# Fitting a minibinder to an AP2/ERF domain protein

The face of a β-sheet poses a mixed chemical problem. Aromatic rings, aliphatic groups and charges can lie side by side, and a binder must cover the nonpolar surface without stranding the polar groups. Here the sheet belongs to an AP2/ERF domain-containing protein from Catenulispora, and the binder is a helical protein of 94 residues.

Target sequence: MNVSSHPTIPGLCNGWGDGFFSTIRAMNLPEGRRWRTNAWRTRENTHDYLGDFTSRADAVAAVAEWAGGDL

Starting binder: NEEEIEAAIDRLIRFYKKNNKSVEKMEKLRNELSEALKKGSSKLKEVVQEVIHAAGEILDDIIDDADPDESEEARQAAAAAILALAALLEEAEQ

In silico complex, binder last:
Amino acid sequence: MNVSSHPTIPGLCNGWGDGFFSTIRAMNLPEGRRWRTNAWRTRENTHDYLGDFTSRADAVAAVAEWAGGDL
Amino acid sequence: NEEEIEAAIDRLIRFYKKNNKSVEKMEKLRNELSEALKKGSSKLKEVVQEVIHAAGEILDDIIDDADPDESEEARQAAAAAILALAALLEEAEQ
């Protein structure tokens, strides 16, 4: 999975691989800082909201599990 | 390509105008993207990622809305725009 970070927007990064694209966006929610994670299956043109995670590493792991899940 | 990206962004802008929501940031970024594409700017990656971020903020409004049936058109427009930009971003990352 390839990941790139935006140089000026803190916490924004994008992941992509075979048949998917994802965004991970750091957010300051009332309950604390979260990484809101969205993913797309590019062949199906479908979108999944994966959740708000308490760490960037958890968000990346969620995308990897979702992408490698049983299709 | 550029035409597909602009069409997808226009769909999203049209949805927000119809729902009386501000589109000022998205319209500014659309213009910046068009300039970067015309000039072949080295800042194209940054602008593409800024548009992806702005489209994600629109998805935040949809995610926070508890009525997904009314939000489906906006979600599809945002997804289409993000997917078109993802292809451009992937080319720029080479």

Nothing here is measured in a laboratory: every structure and every effect on binding is computed. Each variant changes the working design, the best binder so far, and replaces it only if predicted to bind better.

## 1. Position 46

The first change is glutamate 46 to aspartate, in helix 3 of a binder that has no reliable placement on the target. Predicted affinity is essentially unchanged. Shortening the acid leaves the placement uncertain, and Glu46 stays.

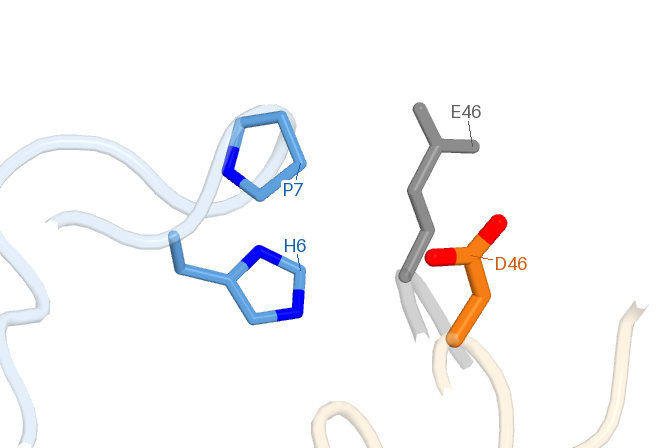
Glutamate 46 to aspartate near target His6 and Pro7, with the old side chain gray, the new one orange and target residues blue. Each close-up shows one of several predicted models, with close polar atoms joined by dashes; the text counts only contacts that most of the models share.

## 2. Positions 31 and 79

Asparagine 31 to lysine, in helix 2, accompanies alanine 79 to threonine, in helix 4. Neither original residue has dependable contacts. Modelled with the target, this variant is seemingly a stronger binder, and it becomes the working design.

Thr79 hydrogen-bonds to target Trp40 and rests against that ring and Asn45, while Lys31 finds no lasting partner. Threonine's hydroxyl and methyl plausibly suit this partly polar patch, but neither change is tested alone.

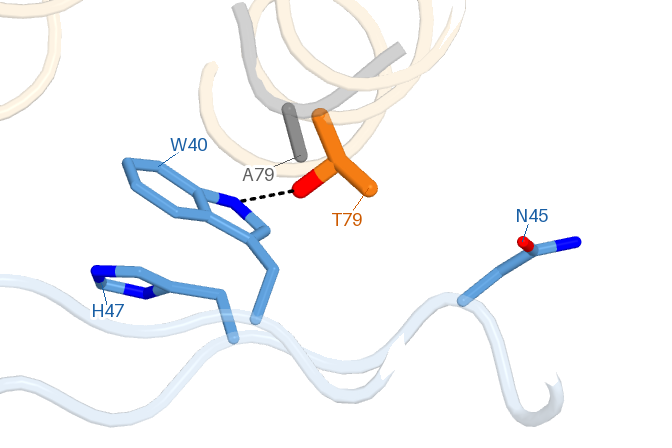
Alanine 79 to threonine, with target Trp40, Asn45 and His47.

## 3. Position 90

Glutamate 90 to lysine reverses a helix 4 charge that makes no persistent target contact. In the model, the binder appears no better or worse. Lys90 lies against target Trp16, so merely reaching that ring seems insufficient. Glu90 stays.

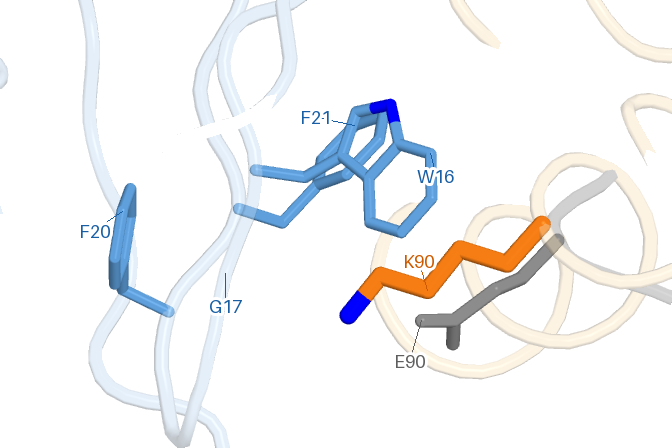
Glutamate 90 to lysine, with target Trp16 and Phe21.

## 4. Position 60

Aspartate 60 to glycine removes a helix 3 side chain that forms salt bridges with target Arg25 and Arg36. Predicted binding is weaker than that of the working design, and the placement becomes uncertain. The lost charge pairing is a likely cause, and glycine may also loosen the helix.

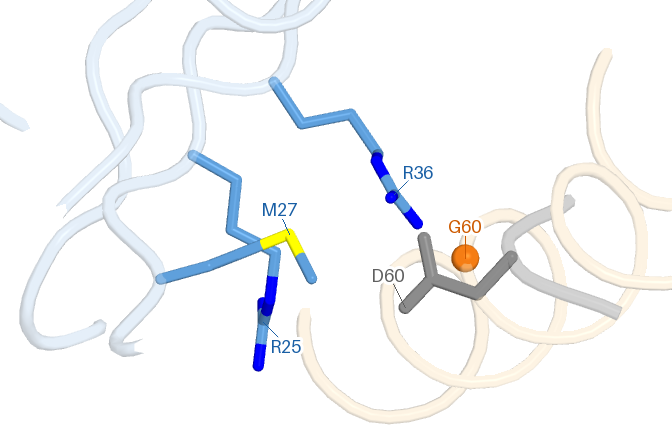
Aspartate 60 to glycine, with target Arg25, Met27 and Arg36.

## 5. Positions 57 and 59

Glutamate 57 to tyrosine and leucine 59 to tyrosine both alter helix 3. Glu57 grazes target Arg25, while Leu59 nestles against target Asn38, Trp40 and His47. Computed binding falls sharply, and no reliable complex emerges. A ring may be too bulky for the space leucine fills, though either change could be responsible.

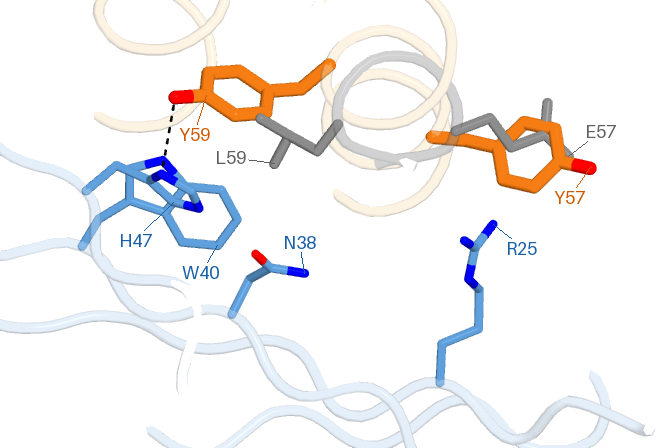
Leucine 59 to tyrosine and glutamate 57 to tyrosine, with target Arg25, Asn38, Trp40 and His47.

## 6. Position 56

Glycine 56 to aspartate adds a side chain where helix 3 only brushes target Arg25. Predicted affinity improves, and Asp56 is carried forward.

It forms a salt bridge and a backbone hydrogen bond with target Arg25, sits against Thr23, and hydrogen-bonds to Thr23 and Asn38. A short carboxylate probably fits because a positive charge and hydrogen-bond donors wait close by.

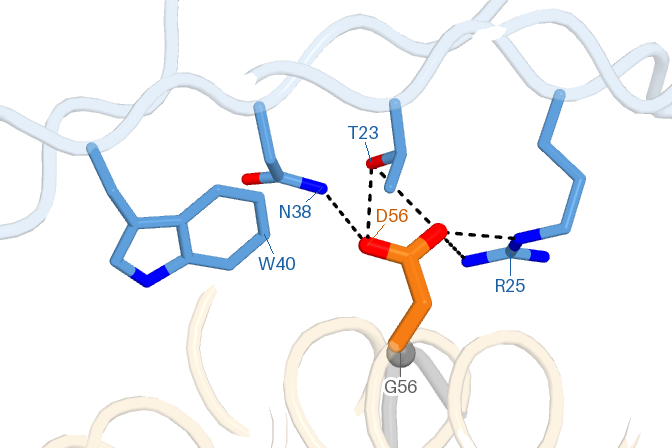
Glycine 56 to aspartate, with target Thr23, Arg25 and Asn38.

## 7. Positions 82 and 90

Isoleucine 82 to alanine is paired with glutamate 90 to asparagine in helix 4. Ile82 touches target Phe21 and Trp40; Glu90 has no regular partner. The modelled variant is seemingly a weaker binder.

Asn90 hydrogen-bonds to target Trp16, but Ala82 no longer reaches Phe21. Binder His53, Thr79 and Leu83 also lose packing against target Ile9, Asn45 and Trp40, respectively. Reduced nonpolar coverage could explain the decline, although the changes are not separated.

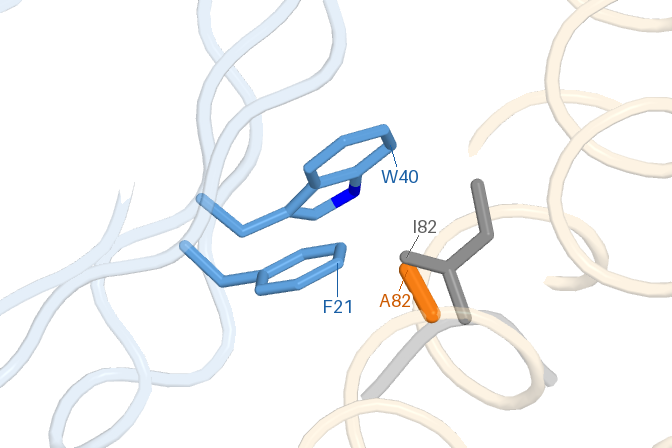
Isoleucine 82 to alanine, with target Phe21 and Trp40.

## 8. Positions 83 and 93

This variant combines leucine 83 to phenylalanine with glutamate 93 to isoleucine. In helix 4, Leu83 lies against target Trp40, Thr42 and Asn45, and Glu93 skims target Ser4 and Trp16. The model leaves the binder far worse at binding, with no dependable placement. Crowding at position 83 is plausible, but so is a cost of losing the polar Glu93.

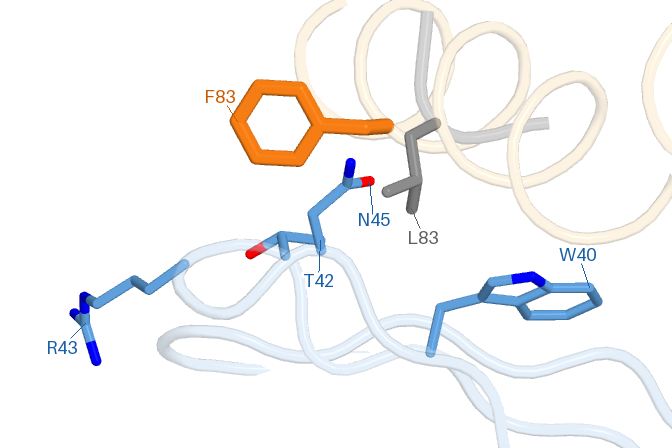
Leucine 83 to phenylalanine, with target Trp40, Thr42 and Asn45.

## 9. Position 75

Arginine 75 to glutamate reverses the charge of a helix 4 residue that leans on target His47 and hydrogen-bonds to it. Predicted binding is much weaker than that of the working design, and the complex becomes ill-defined. Histidine can donate or accept hydrogen bonds, so this contact alone does not explain the drop.

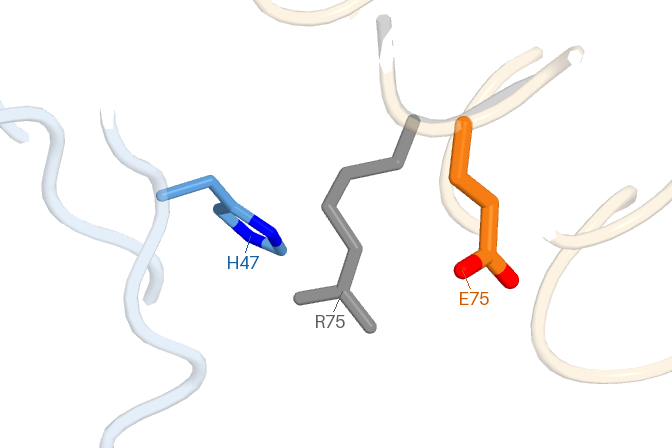
Arginine 75 to glutamate, with target His47.

## 10. Positions 49 and 75

Glutamine 49 to valine, in helix 3, now accompanies arginine 75 to glutamate. Gln49 rests against target His6, and Arg75 engages target His47. Computed binding rises, and both changes enter the working design.

Val49 touches target Ile9 as well as His6. Glu75 keeps the packing and hydrogen bonding with His47, though binder Thr79 slips off target Asn45. Only valine distinguishes this variant from the previous one, so its nonpolar contact may be what lets the interface accommodate Glu75. Whether Glu75 itself helps is unknown.

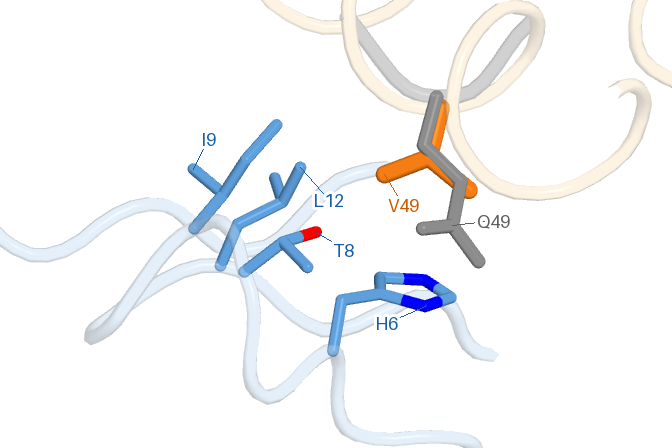
Glutamine 49 to valine, with target His6, Ile9 and Leu12.

## 11. Position 51

Valine 51 to aspartate changes a helix 3 residue with no sustained target contact. Predicted affinity is reduced. Asp51 makes no lasting contact either, yet binder Leu89 loses target Phe21. The effect is presumably indirect, perhaps because a charge disturbs the binder's own packing.

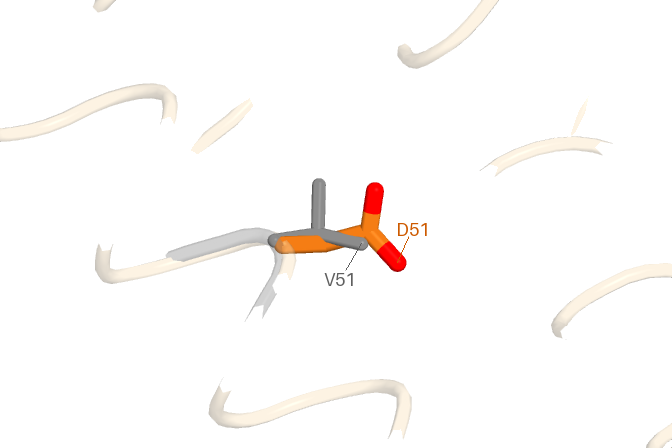
Valine 51 to aspartate, with no target residue near enough to show.

## 12. Positions 49 and 90

Valine 49 to glutamine is combined with glutamate 90 to lysine. Val49 covers target His6 and Ile9, and Glu90 now lies against target Trp16. As modelled, this variant is seemingly a far weaker binder.

Gln49 hydrogen-bonds to His6 but gives up Ile9, and Lys90 only grazes target Trp16 and Gly17. Lysine was neutral earlier, and Gln49 with Glu75 fared badly in variant 9, so suspicion falls mainly on the loss of valine.

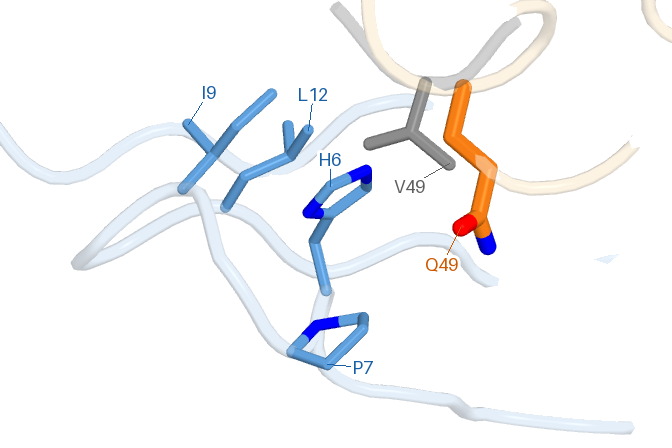
Valine 49 to glutamine, with target His6, Ile9 and Leu12.

## 13. Positions 59 and 89

Leucine 59 to glutamine comes with leucine 89 to tryptophan. Leu59 meets target Asn38, Trp40 and His47, while Leu89, in helix 4, meets target Phe21. In the model, binding appears far worse and the placement is unresolved. Added polarity at 59, added bulk at 89, or both may spoil the fit.

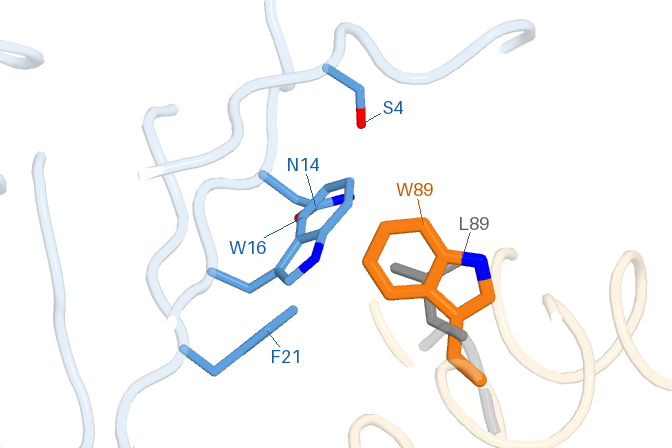
Leucine 89 to tryptophan, with target Asn14, Trp16 and Phe21.

## 14. Position 53

Histidine 53 to methionine replaces a helix 3 ring that touches target Ile9, Leu12 and Arg25. Predicted binding is weaker than that of the working design.

Met53 keeps the aliphatic partners but misses Arg25. Binder Glu50 also loses target Ile9, and binder Leu89 loses target Phe21. A flat, polar ring may span this boundary between nonpolar and charged surface better than a flexible chain.

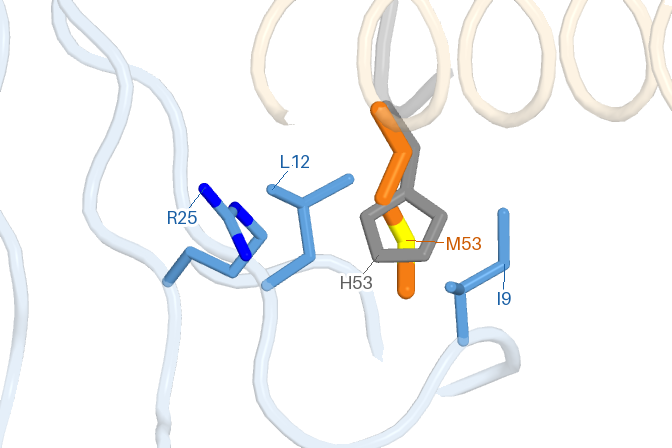
Histidine 53 to methionine, with target Ile9, Leu12 and Arg25.

## 15. Position 63

Isoleucine 63 to arginine alters a helix 3 residue seated against target Arg36 and Tyr49. Computed binding goes down.

Arg63 still touches Tyr49 but brings a positive charge beside Arg36, and repulsion is the likely cost. The salt bridge from binder Asp64 to Arg36 disappears, as does packing of binder Leu59 and Glu75 against target Asn38 and His47. A new hydrogen bond from binder Glu46 to target Thr8 does not compensate.

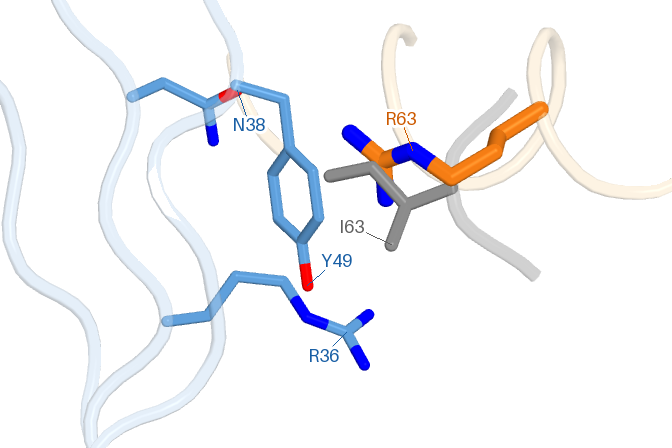
Isoleucine 63 to arginine, with target Arg36, Asn38 and Tyr49.

## 16. Positions 60 and 63

Aspartate 60 to asparagine joins isoleucine 63 to arginine. Asp60 pairs with target Arg25 and Arg36, and Ile63 adjoins target Arg36 and Tyr49. Predicted affinity is greatly reduced, and no trustworthy placement remains. The loss exceeds that from Arg63 alone. Since asparagine keeps roughly the shape of aspartate, the charge at 60 seems to matter.

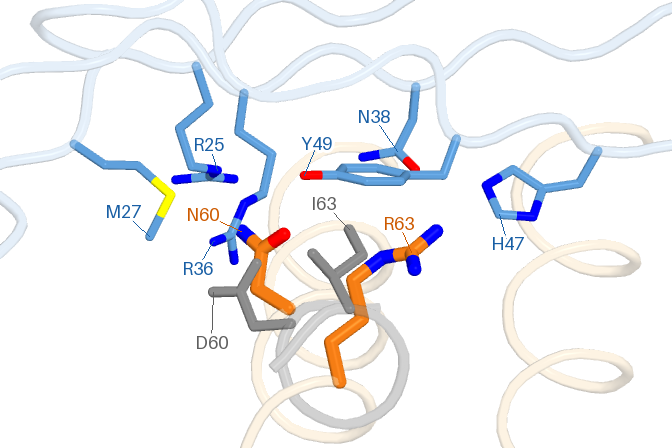
Isoleucine 63 to arginine and aspartate 60 to asparagine, with target Arg25, Arg36 and Tyr49.

## 17. Position 63

Isoleucine 63 to lysine puts a slimmer cation in place of the residue touching target Arg36 and Tyr49. The modelled variant is seemingly a weaker binder.

Lys63 retains both contacts and hydrogen-bonds to Tyr49, while binder Asp56 gains packing against target Arg25. Yet binder Asp64 again loses its salt bridge. As with arginine, a like charge beside Arg36 probably outweighs the gains.

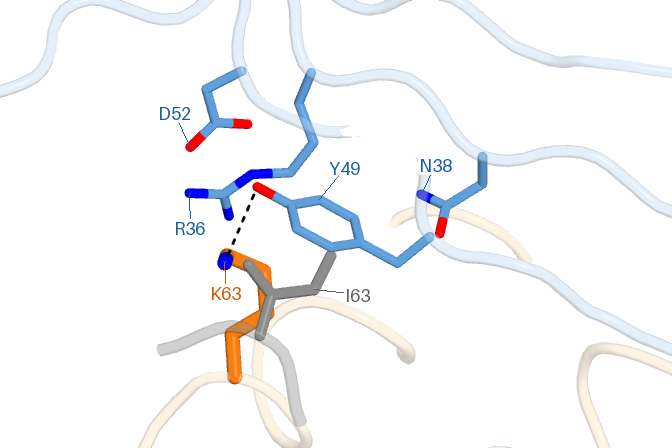
Isoleucine 63 to lysine, with target Arg36, Asn38 and Tyr49.

## 18. Position 90

Glutamate 90 to isoleucine changes the side chain resting on target Trp16. In the model, the binder appears better at binding, and Ile90 is kept.

The Trp16 contact persists, and binder Leu89 now also reaches target His6 and Asn14. An uncharged, branched group probably covers the indole more favorably than glutamate or lysine, and may help seat this end of helix 4.

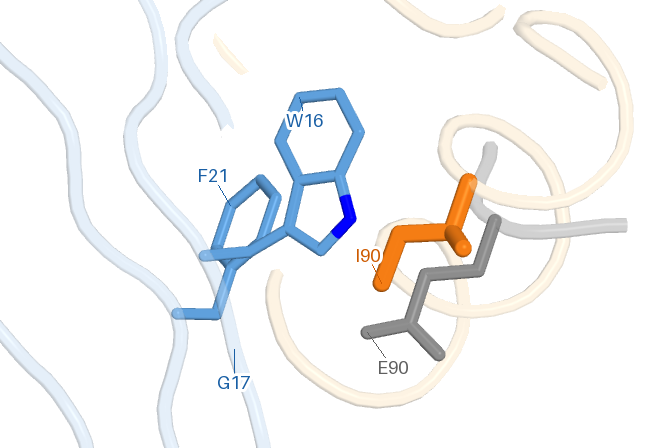
Glutamate 90 to isoleucine, with target Trp16, Gly17 and Phe21.

## What the target favors

Variant 18 is the best design, with a confidently modelled interface and predicted binding far better than at the start. It carries Lys31, Val49, Asp56, Glu75, Thr79 and Ile90.

Final binder: NEEEIEAAIDRLIRFYKKNNKSVEKMEKLRKELSEALKKGSSKLKEVVVEVIHAADEILDDIIDDADPDESEEAEQAATAAILALAALLIEAEQ

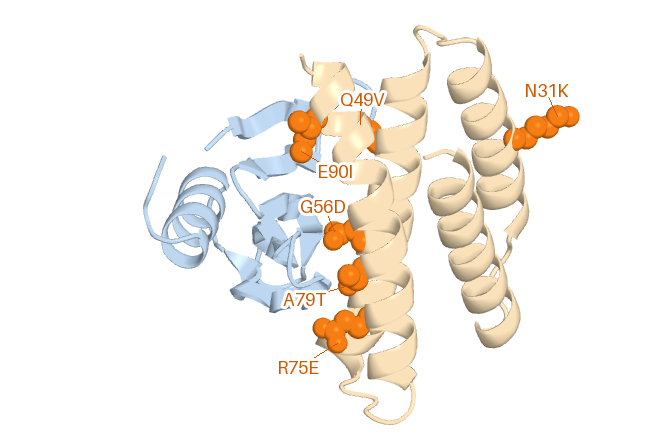
The final complex, with the target pale blue, the binder pale orange and side chains that differ from the start as orange spheres.

The predictions favor acids on helix 3 facing the target's arginines: Asp56 at Arg25, Asp60 between Arg25 and Arg36, and Asp64 at Arg36. Beside them, binder position 63 prefers nonpolar isoleucine to a cation, and position 53 prefers histidine to methionine.

Elsewhere they favor moderate aliphatic side chains, most clearly Val49 against target His6 and Ile9, and Ile90 against target Trp16. Binder Leu59, Ile82, Leu83 and Leu89 cover the surface around target Trp40 and Phe21, though they are only tested in paired changes. Binder Thr79 and Glu75 supply hydrogen bonds to target Trp40 and His47.

The models argue against removing the charge at binder position 60, placing a cation beside target Arg36, pairing Glu75 with Gln49, or putting an acid at position 51. More tentatively, they disfavor shrinking Ile82 or replacing the interface leucines with aromatic rings.